Side-chain replacements in a minibinder against a Balneolaceae response regulator

The binder covered a largely nonpolar helical face of the target, a response regulator from Balneolaceae, together with neighboring loops that carried several charged residues. All structures and binding outcomes were computed predictions, and none was measured.

Target sequence: MNGEISKKAIIVEDNLILSLLYENYLKEMVFKTVGEITSGEKAVELVKKYTPDVVIMDIMLDGKIDGVEAAAEIRKFSSAPIVFITANTDPAHLKRAENITNSKFLRKPISEDKLKKAVNYLLSGKPKV

Starting binder, 63 residues: SFSPEELLVMALTNRMFDELEKAMGPRKAAKHKEDFRELVEGGLVSAEEIERLRASVIRLRNQ

Predicted complex (target, then binder):
């Protein structure tokens, strides 16, 4: 098989319209979204199940854990690239997100170009720059 | 004040929001509409993308 096989994405976002928007942007990058979910707990489950090539993760989620907590749980077993997205600019949340390896942080509202650039950067294997 | 393109985007956004309200009711839809308005007001989504979103919402209703 060539490199045209769909990559797998999981989207963790409690806003339905934004989740659909991100899915459409990722589809143009030859991703198949294998999970669209709203909770951090479910994100951990689906990363185990699907071994995705990228996770789009809102930091502020409904439920018991936020997106950074979910990412920390994921890092116990997976190095999957994570793109964090948030409306919240609280420095404490940003510093916690910086501790998650192989990740990028984006602030809402997210343009198509910014999302695609962040995903491409992580897939290139240059996480520390 | 608004360009013709901006007016078109606003009109298409309202049509997409109507479909969302049909799918989940006005109260639940209001939560989801708020973040998307920031994208529209920032000029960060095209008319084509909004029509794609509207089609996606319609498909979800039919599932």
């Amino acid at each position: 098989m060539n490199g045209e096989i769909s990559k797998k994405a999981i989207i963790v976002e409690d806003n339905l319209i934004l989740s659909l928007l991100y899915e459409n942007y990722l589809k143009e990058m030859v991703f198949k979204t294998v999970g669209e979910i709203t909770s951090g707990e479910k994100a951990v489950e689906l990363v185990k199940k699907y071994t995705p090539d990228v996770v789009i993760m809102d930091i502020m989620l409904d439920g018991k854990i936020d997106g950074v907590e979910a990412a920390a749980e994921i890092r116990k077993f997976s190095s999957a690239p994570i793109v964090f997205i948030t409306a919240n600019t609280d420095p404490a949340h940003l510093k916690r997100a910086e501790n998650i390896t192989n990740s990028k942080f984006l602030r809402k509202p997210i343009s198509e170009d910014k999302l695609k650039k962040a995903v491409n950067y992580l897939l290139s294997g240059k996480p520390k720059v | 004040s608004f360009s013709p393109e901006e007016l078109l985007v606003m009109a298409l956004t309202n049509r997409m929001f109507d479909e969302l309200e049909k799918a989940m009711g006005p109260r639940k839809a209001a939560k989801h509409k708020e973040d998307f308005r920031e994208l529209v007001e920032g000029g960060l989504v095209s008319a084509e993308e909004i029509e794609r979103l509207r089609a996606s919402v319609i498909r979800l209703r039919n599932q």

In the starting model, the binder's first helix lay against target I17, its second reached target N15, L18, K108 and P109, and its third ran along target L20, L21 and Y25. Each candidate carried one replacement in the working design, meaning the best binder so far.

L53A shortened a third-helix leucine that rested on target L20 and L21. With this replacement, predicted affinity fell sharply. No reliable bound arrangement emerged, suggesting that alanine was too small to supply important hydrophobic packing.

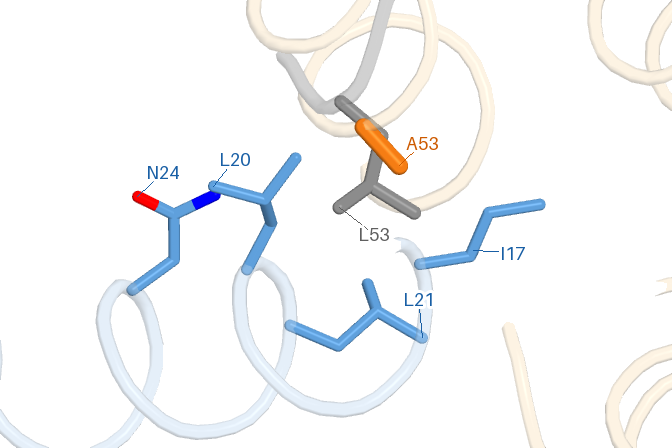
L53A beside target I17, L20, L21 and N24, with the old side chain gray, the new one orange and target residues blue. In every panel, a dashed line is a polar contact in that particular model; some don't hold up in repeat predictions, and the text doesn't count them.

L53M exchanged the same leucine, against target L20 and L21, for flexible methionine. In this variant, modelled binding was much weaker than in the working design. Methionine kept both contacts and added target I17, but binder F17 lost I17, binder E49 lost target L21, and binder H32 lost its hydrogen bond to the target L16 backbone. The longer chain probably disturbed the surrounding fit.

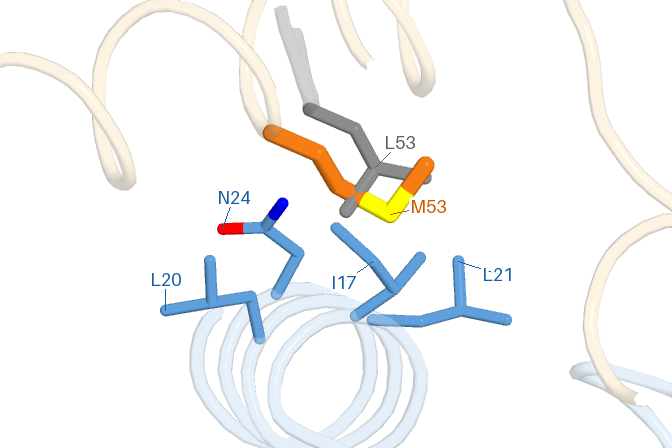
L53M with target I17, L20, L21 and N24.

D35S removed a second-helix carboxylate that touched target L18 and formed a salt bridge with target K108, close to the like-charged target E13. Following D35S, the predicted complex was about equally stable, and aspartate was retained. Serine only grazed target N15 and L18, so relief from repulsion may have offset the lost bridge.

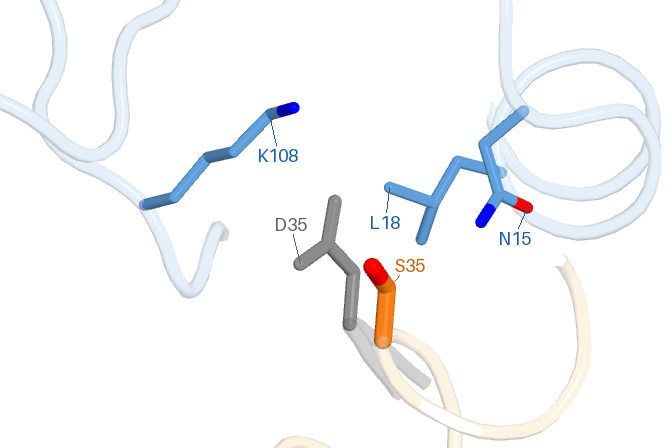
D35S near target N15, L18 and K108.

L44K put a charge in place of a binder loop leucine that lay against target P109. With L44K, computed affinity fell. Lysine touched target P109 and S111, but its charged end was probably less suited to partial burial.

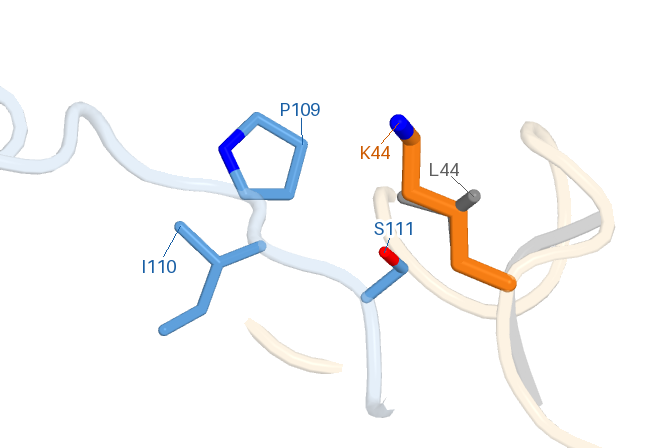
L44K beside target P109, I110 and S111.

K33F replaced a second-helix lysine that only brushed target I17. In the K33F variant, binding was predicted to be weaker. Phenylalanine found no lasting contact, and binder F17 and H32 both lost their packing against target I17, which suggested an indirect disturbance.

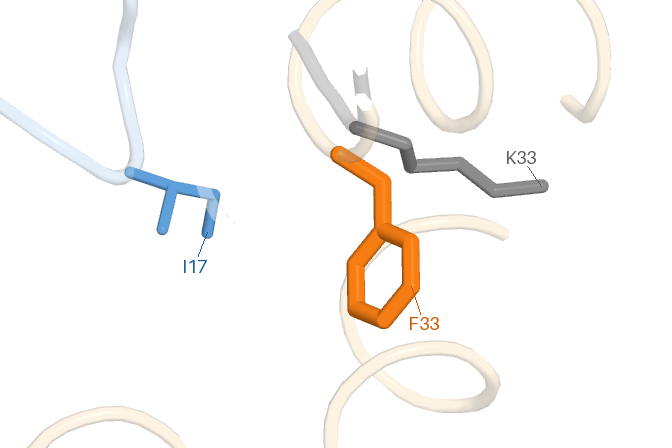
K33F shown with target I17.

L53F placed an aromatic ring where leucine met target L20 and L21. Following this replacement, the modelled complex was far less stable. The binder could not be placed with confidence, plausibly because the rigid ring did not fit the space leucine had filled.

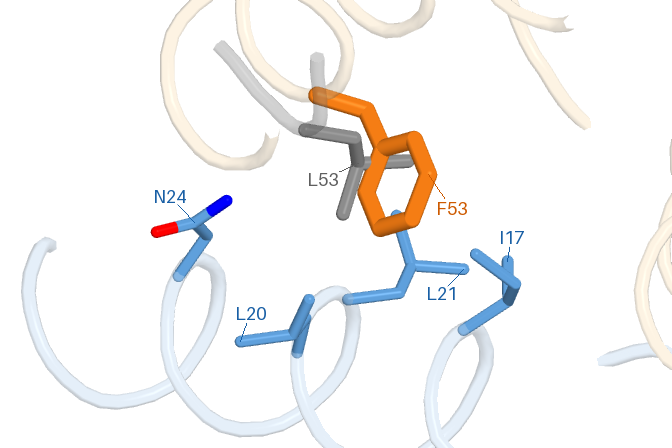
L53F among target I17, L20, L21 and N24.

E38A trimmed a second-helix glutamate that made only marginal contact with target P109. With E38A, expected affinity stayed about where it was, and the change was not adopted. Alanine settled against that proline, apparently too small a gain to matter.

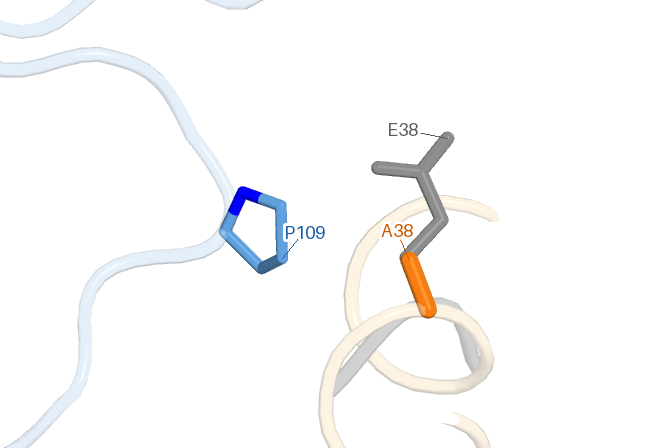
E38A next to target P109.

M16N substituted a short amide for the first-helix methionine that rested on target I17. In this variant, predicted binding was far weaker. The model gave no dependable pose, consistent with a polar side chain making a poor partner for isoleucine.

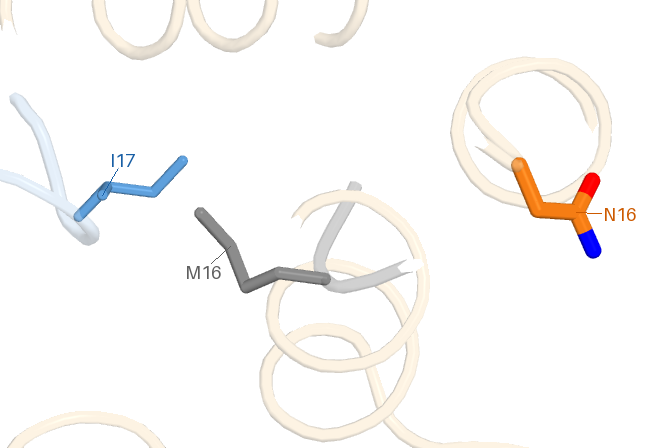
M16N, laid onto the earlier design's pose, with target I17.

L44N made the loop residue facing target P109 smaller and polar. Following L44N, the computed complex was less stable. Asparagine still met the proline, but binder D35 lost target L18, and binder E49 came near the like-charged target E112. Together with L44K, this suggested a preference for a nonpolar side chain.

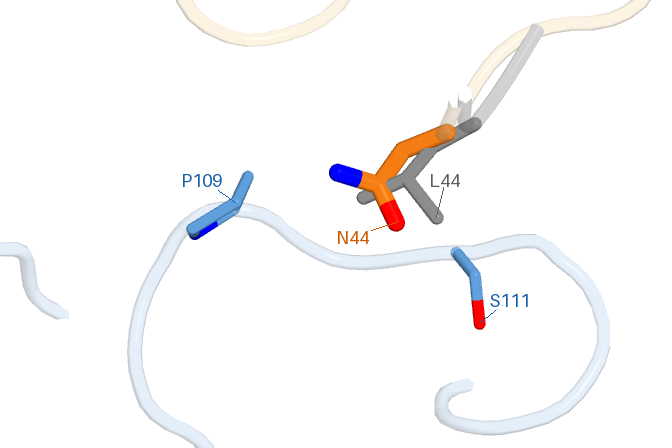
L44N with target P109 and S111.

M16Y exchanged the methionine against target I17 for tyrosine. With M16Y, predicted affinity dropped steeply. The bound orientation was uncertain, leaving no contacts to interpret, though both replacements here implied that methionine's slim, nonpolar shape mattered.

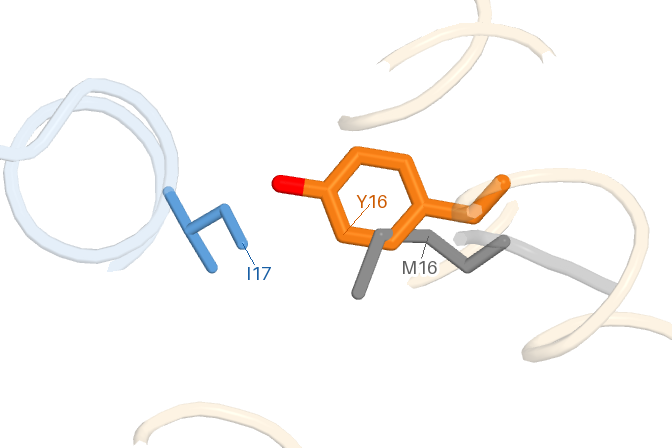
M16Y beside target I17.

E49K reversed the charge of a third-helix glutamate that touched target L21 and Y25, hydrogen-bonded to target N24 and sat near the acidic target E28. In the E49K variant, modelled binding was weaker. On the target, lysine kept Y25 and formed salt bridges with E28 and E112, but gave up L21 and N24. The new charge pairs probably did not repay the lost packing and hydrogen bond.

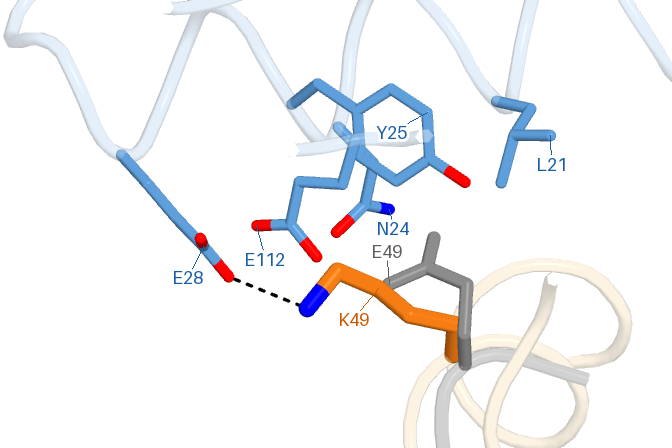
E49K with target L21, N24, Y25, E28 and E112.

F36Y added a hydroxyl to a second-helix ring that lay on target I17. Following F36Y, the predicted complex was less stable. Tyrosine touched the same residue, so the contacts did not explain the result.

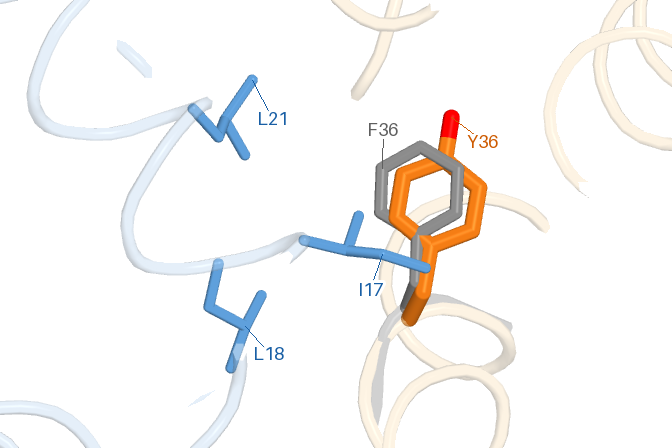
F36Y near target I17, L18 and L21.

K31G removed a second-helix side chain that formed a salt bridge with target D62. With K31G, computed affinity was essentially unchanged, and lysine stayed. Glycine scarcely reached target N15, and the lost bridge had apparently contributed little, as is common for exposed charge pairs.

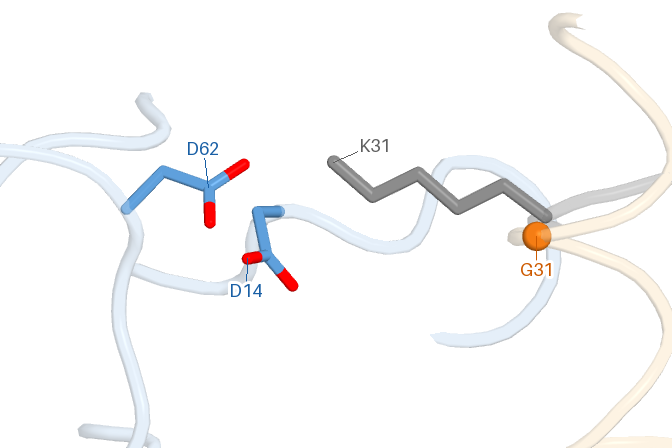
K31G shown with target D14 and D62.

D35E lengthened the acidic residue that touched target L18 and paired with target K108 near E13. In the D35E variant, predicted binding was stronger, and this candidate became the working design. Glutamate kept those contacts, packed against target K108 and hydrogen-bonded to target N15. The extra reach seemingly outweighed new like-charge approaches, its own to target D14 and that of binder E49 to target E112.

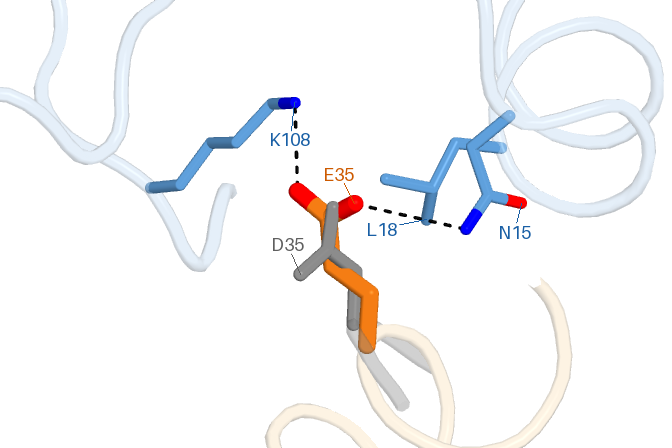
D35E beside target N15, L18 and K108.

S56H, made on the D35E background, enlarged a third-helix serine that sat against target L20. Following S56H, the modelled complex was much less stable. Histidine touched the same leucine, so the contacts offered no explanation, although crowding by the ring was possible.

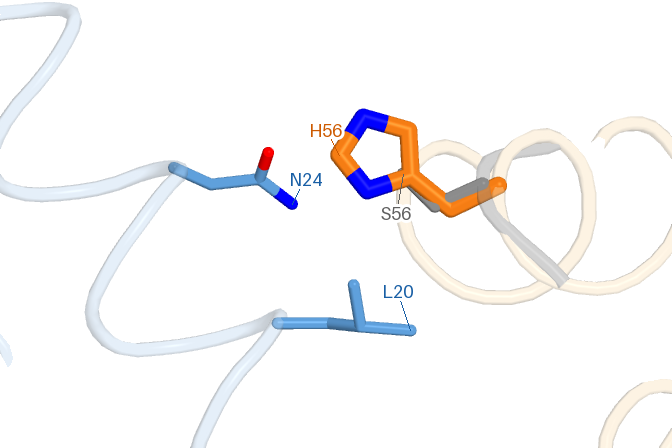
S56H with target L20 and N24.

L39Y replaced a second-helix leucine whose target partner was P109. With L39Y, predicted affinity rose, and D35E/L39Y became the working design. Tyrosine lay against target L18, L21, P109 and I110 and hydrogen-bonded to target Y22. Binder M24 and L44 also gained target L16 and I110, respectively, while binder K31 lost a salt bridge to target D14 and binder H32 lost target I17. The ring probably helped by filling the space between the target's helix and loop.

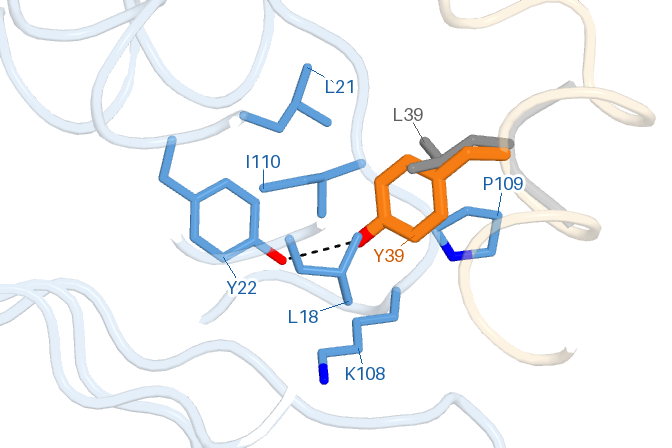
L39Y among target L18, L21, Y22, K108, P109 and I110.

H32Q changed a second-helix histidine that made packing contacts and hydrogen bonds with target N15 and L16. In this variant, computed binding was about as strong as in the working design, which was kept. Glutamine preserved the hydrogen bonds and added one to the target D14 backbone, but no longer packed against target L16, and binder E49 lost target Y25. The gains and losses appeared to cancel.

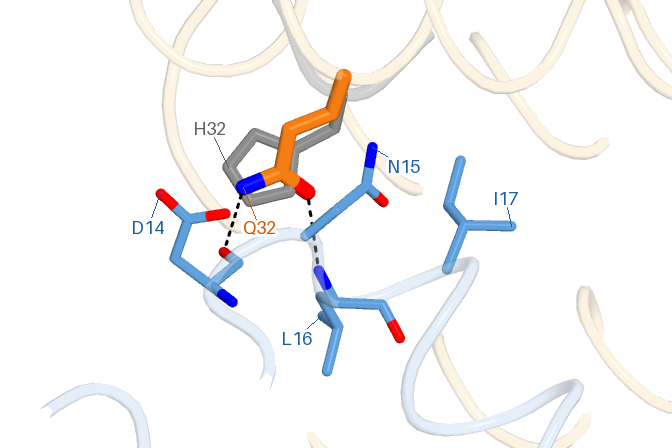
H32Q beside target D14, N15, L16 and I17.

L60I altered the branching of a third-helix leucine that touched target L16 and L20. Following L60I, the predicted complex was about as stable as before, and leucine was retained. Isoleucine met only target L20, suggesting that the other contact was dispensable.

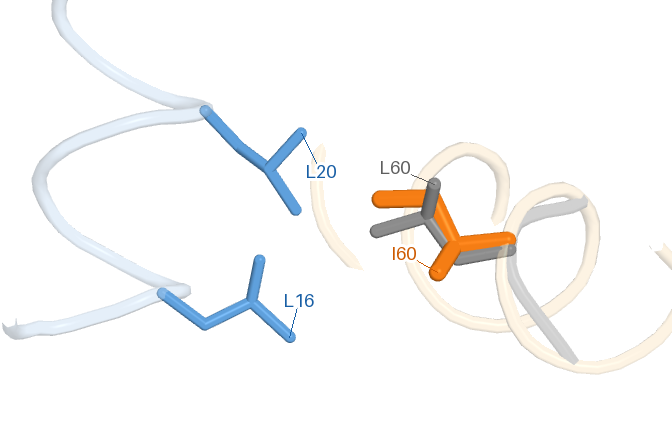
L60I with target L16 and L20.

The best design overall was D35E/L39Y, which had a confidently modelled interface and was predicted to bind far better than the starting binder.

Final sequence: SFSPEELLVMALTNRMFDELEKAMGPRKAAKHKEEFREYVEGGLVSAEEIERLRASVIRLRNQ

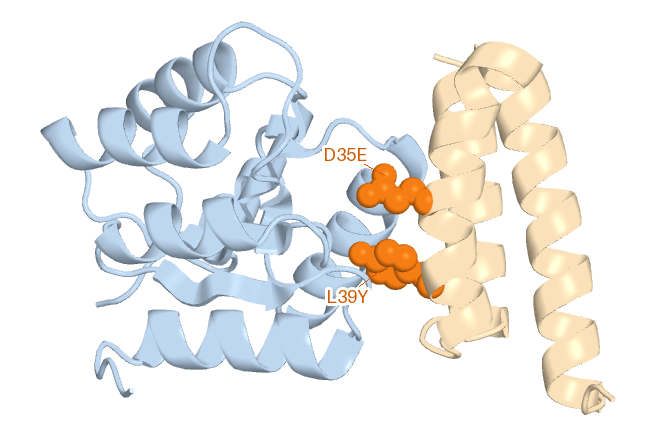
The whole final complex, with the target pale blue, the binder pale orange and the D35E/L39Y side chains as orange spheres.

Taken together, the predictions favored a closely fitted nonpolar core. Binder M16, F17, L20 and F36 gathered around target I17, while binder L53 covered target L20 and L21. Methionine at binder position 16 and leucine at 53 were strongly preferred to every alternative tried. Both gains came from the second helix: glutamate at 35, long enough to engage target N15 as well as K108, and tyrosine at 39, which spanned the target's helix and loop and hydrogen-bonded to its Y22.

The predictions also favored keeping binder L44 nonpolar, S56 small, F36 free of a hydroxyl and E49 able to meet target L21 and N24. They disfavored phenylalanine at binder position 33, and lysine at 49 despite its new salt bridges. Binder positions 31, 32, 38 and 60 each tolerated the one replacement tested, without a predicted benefit.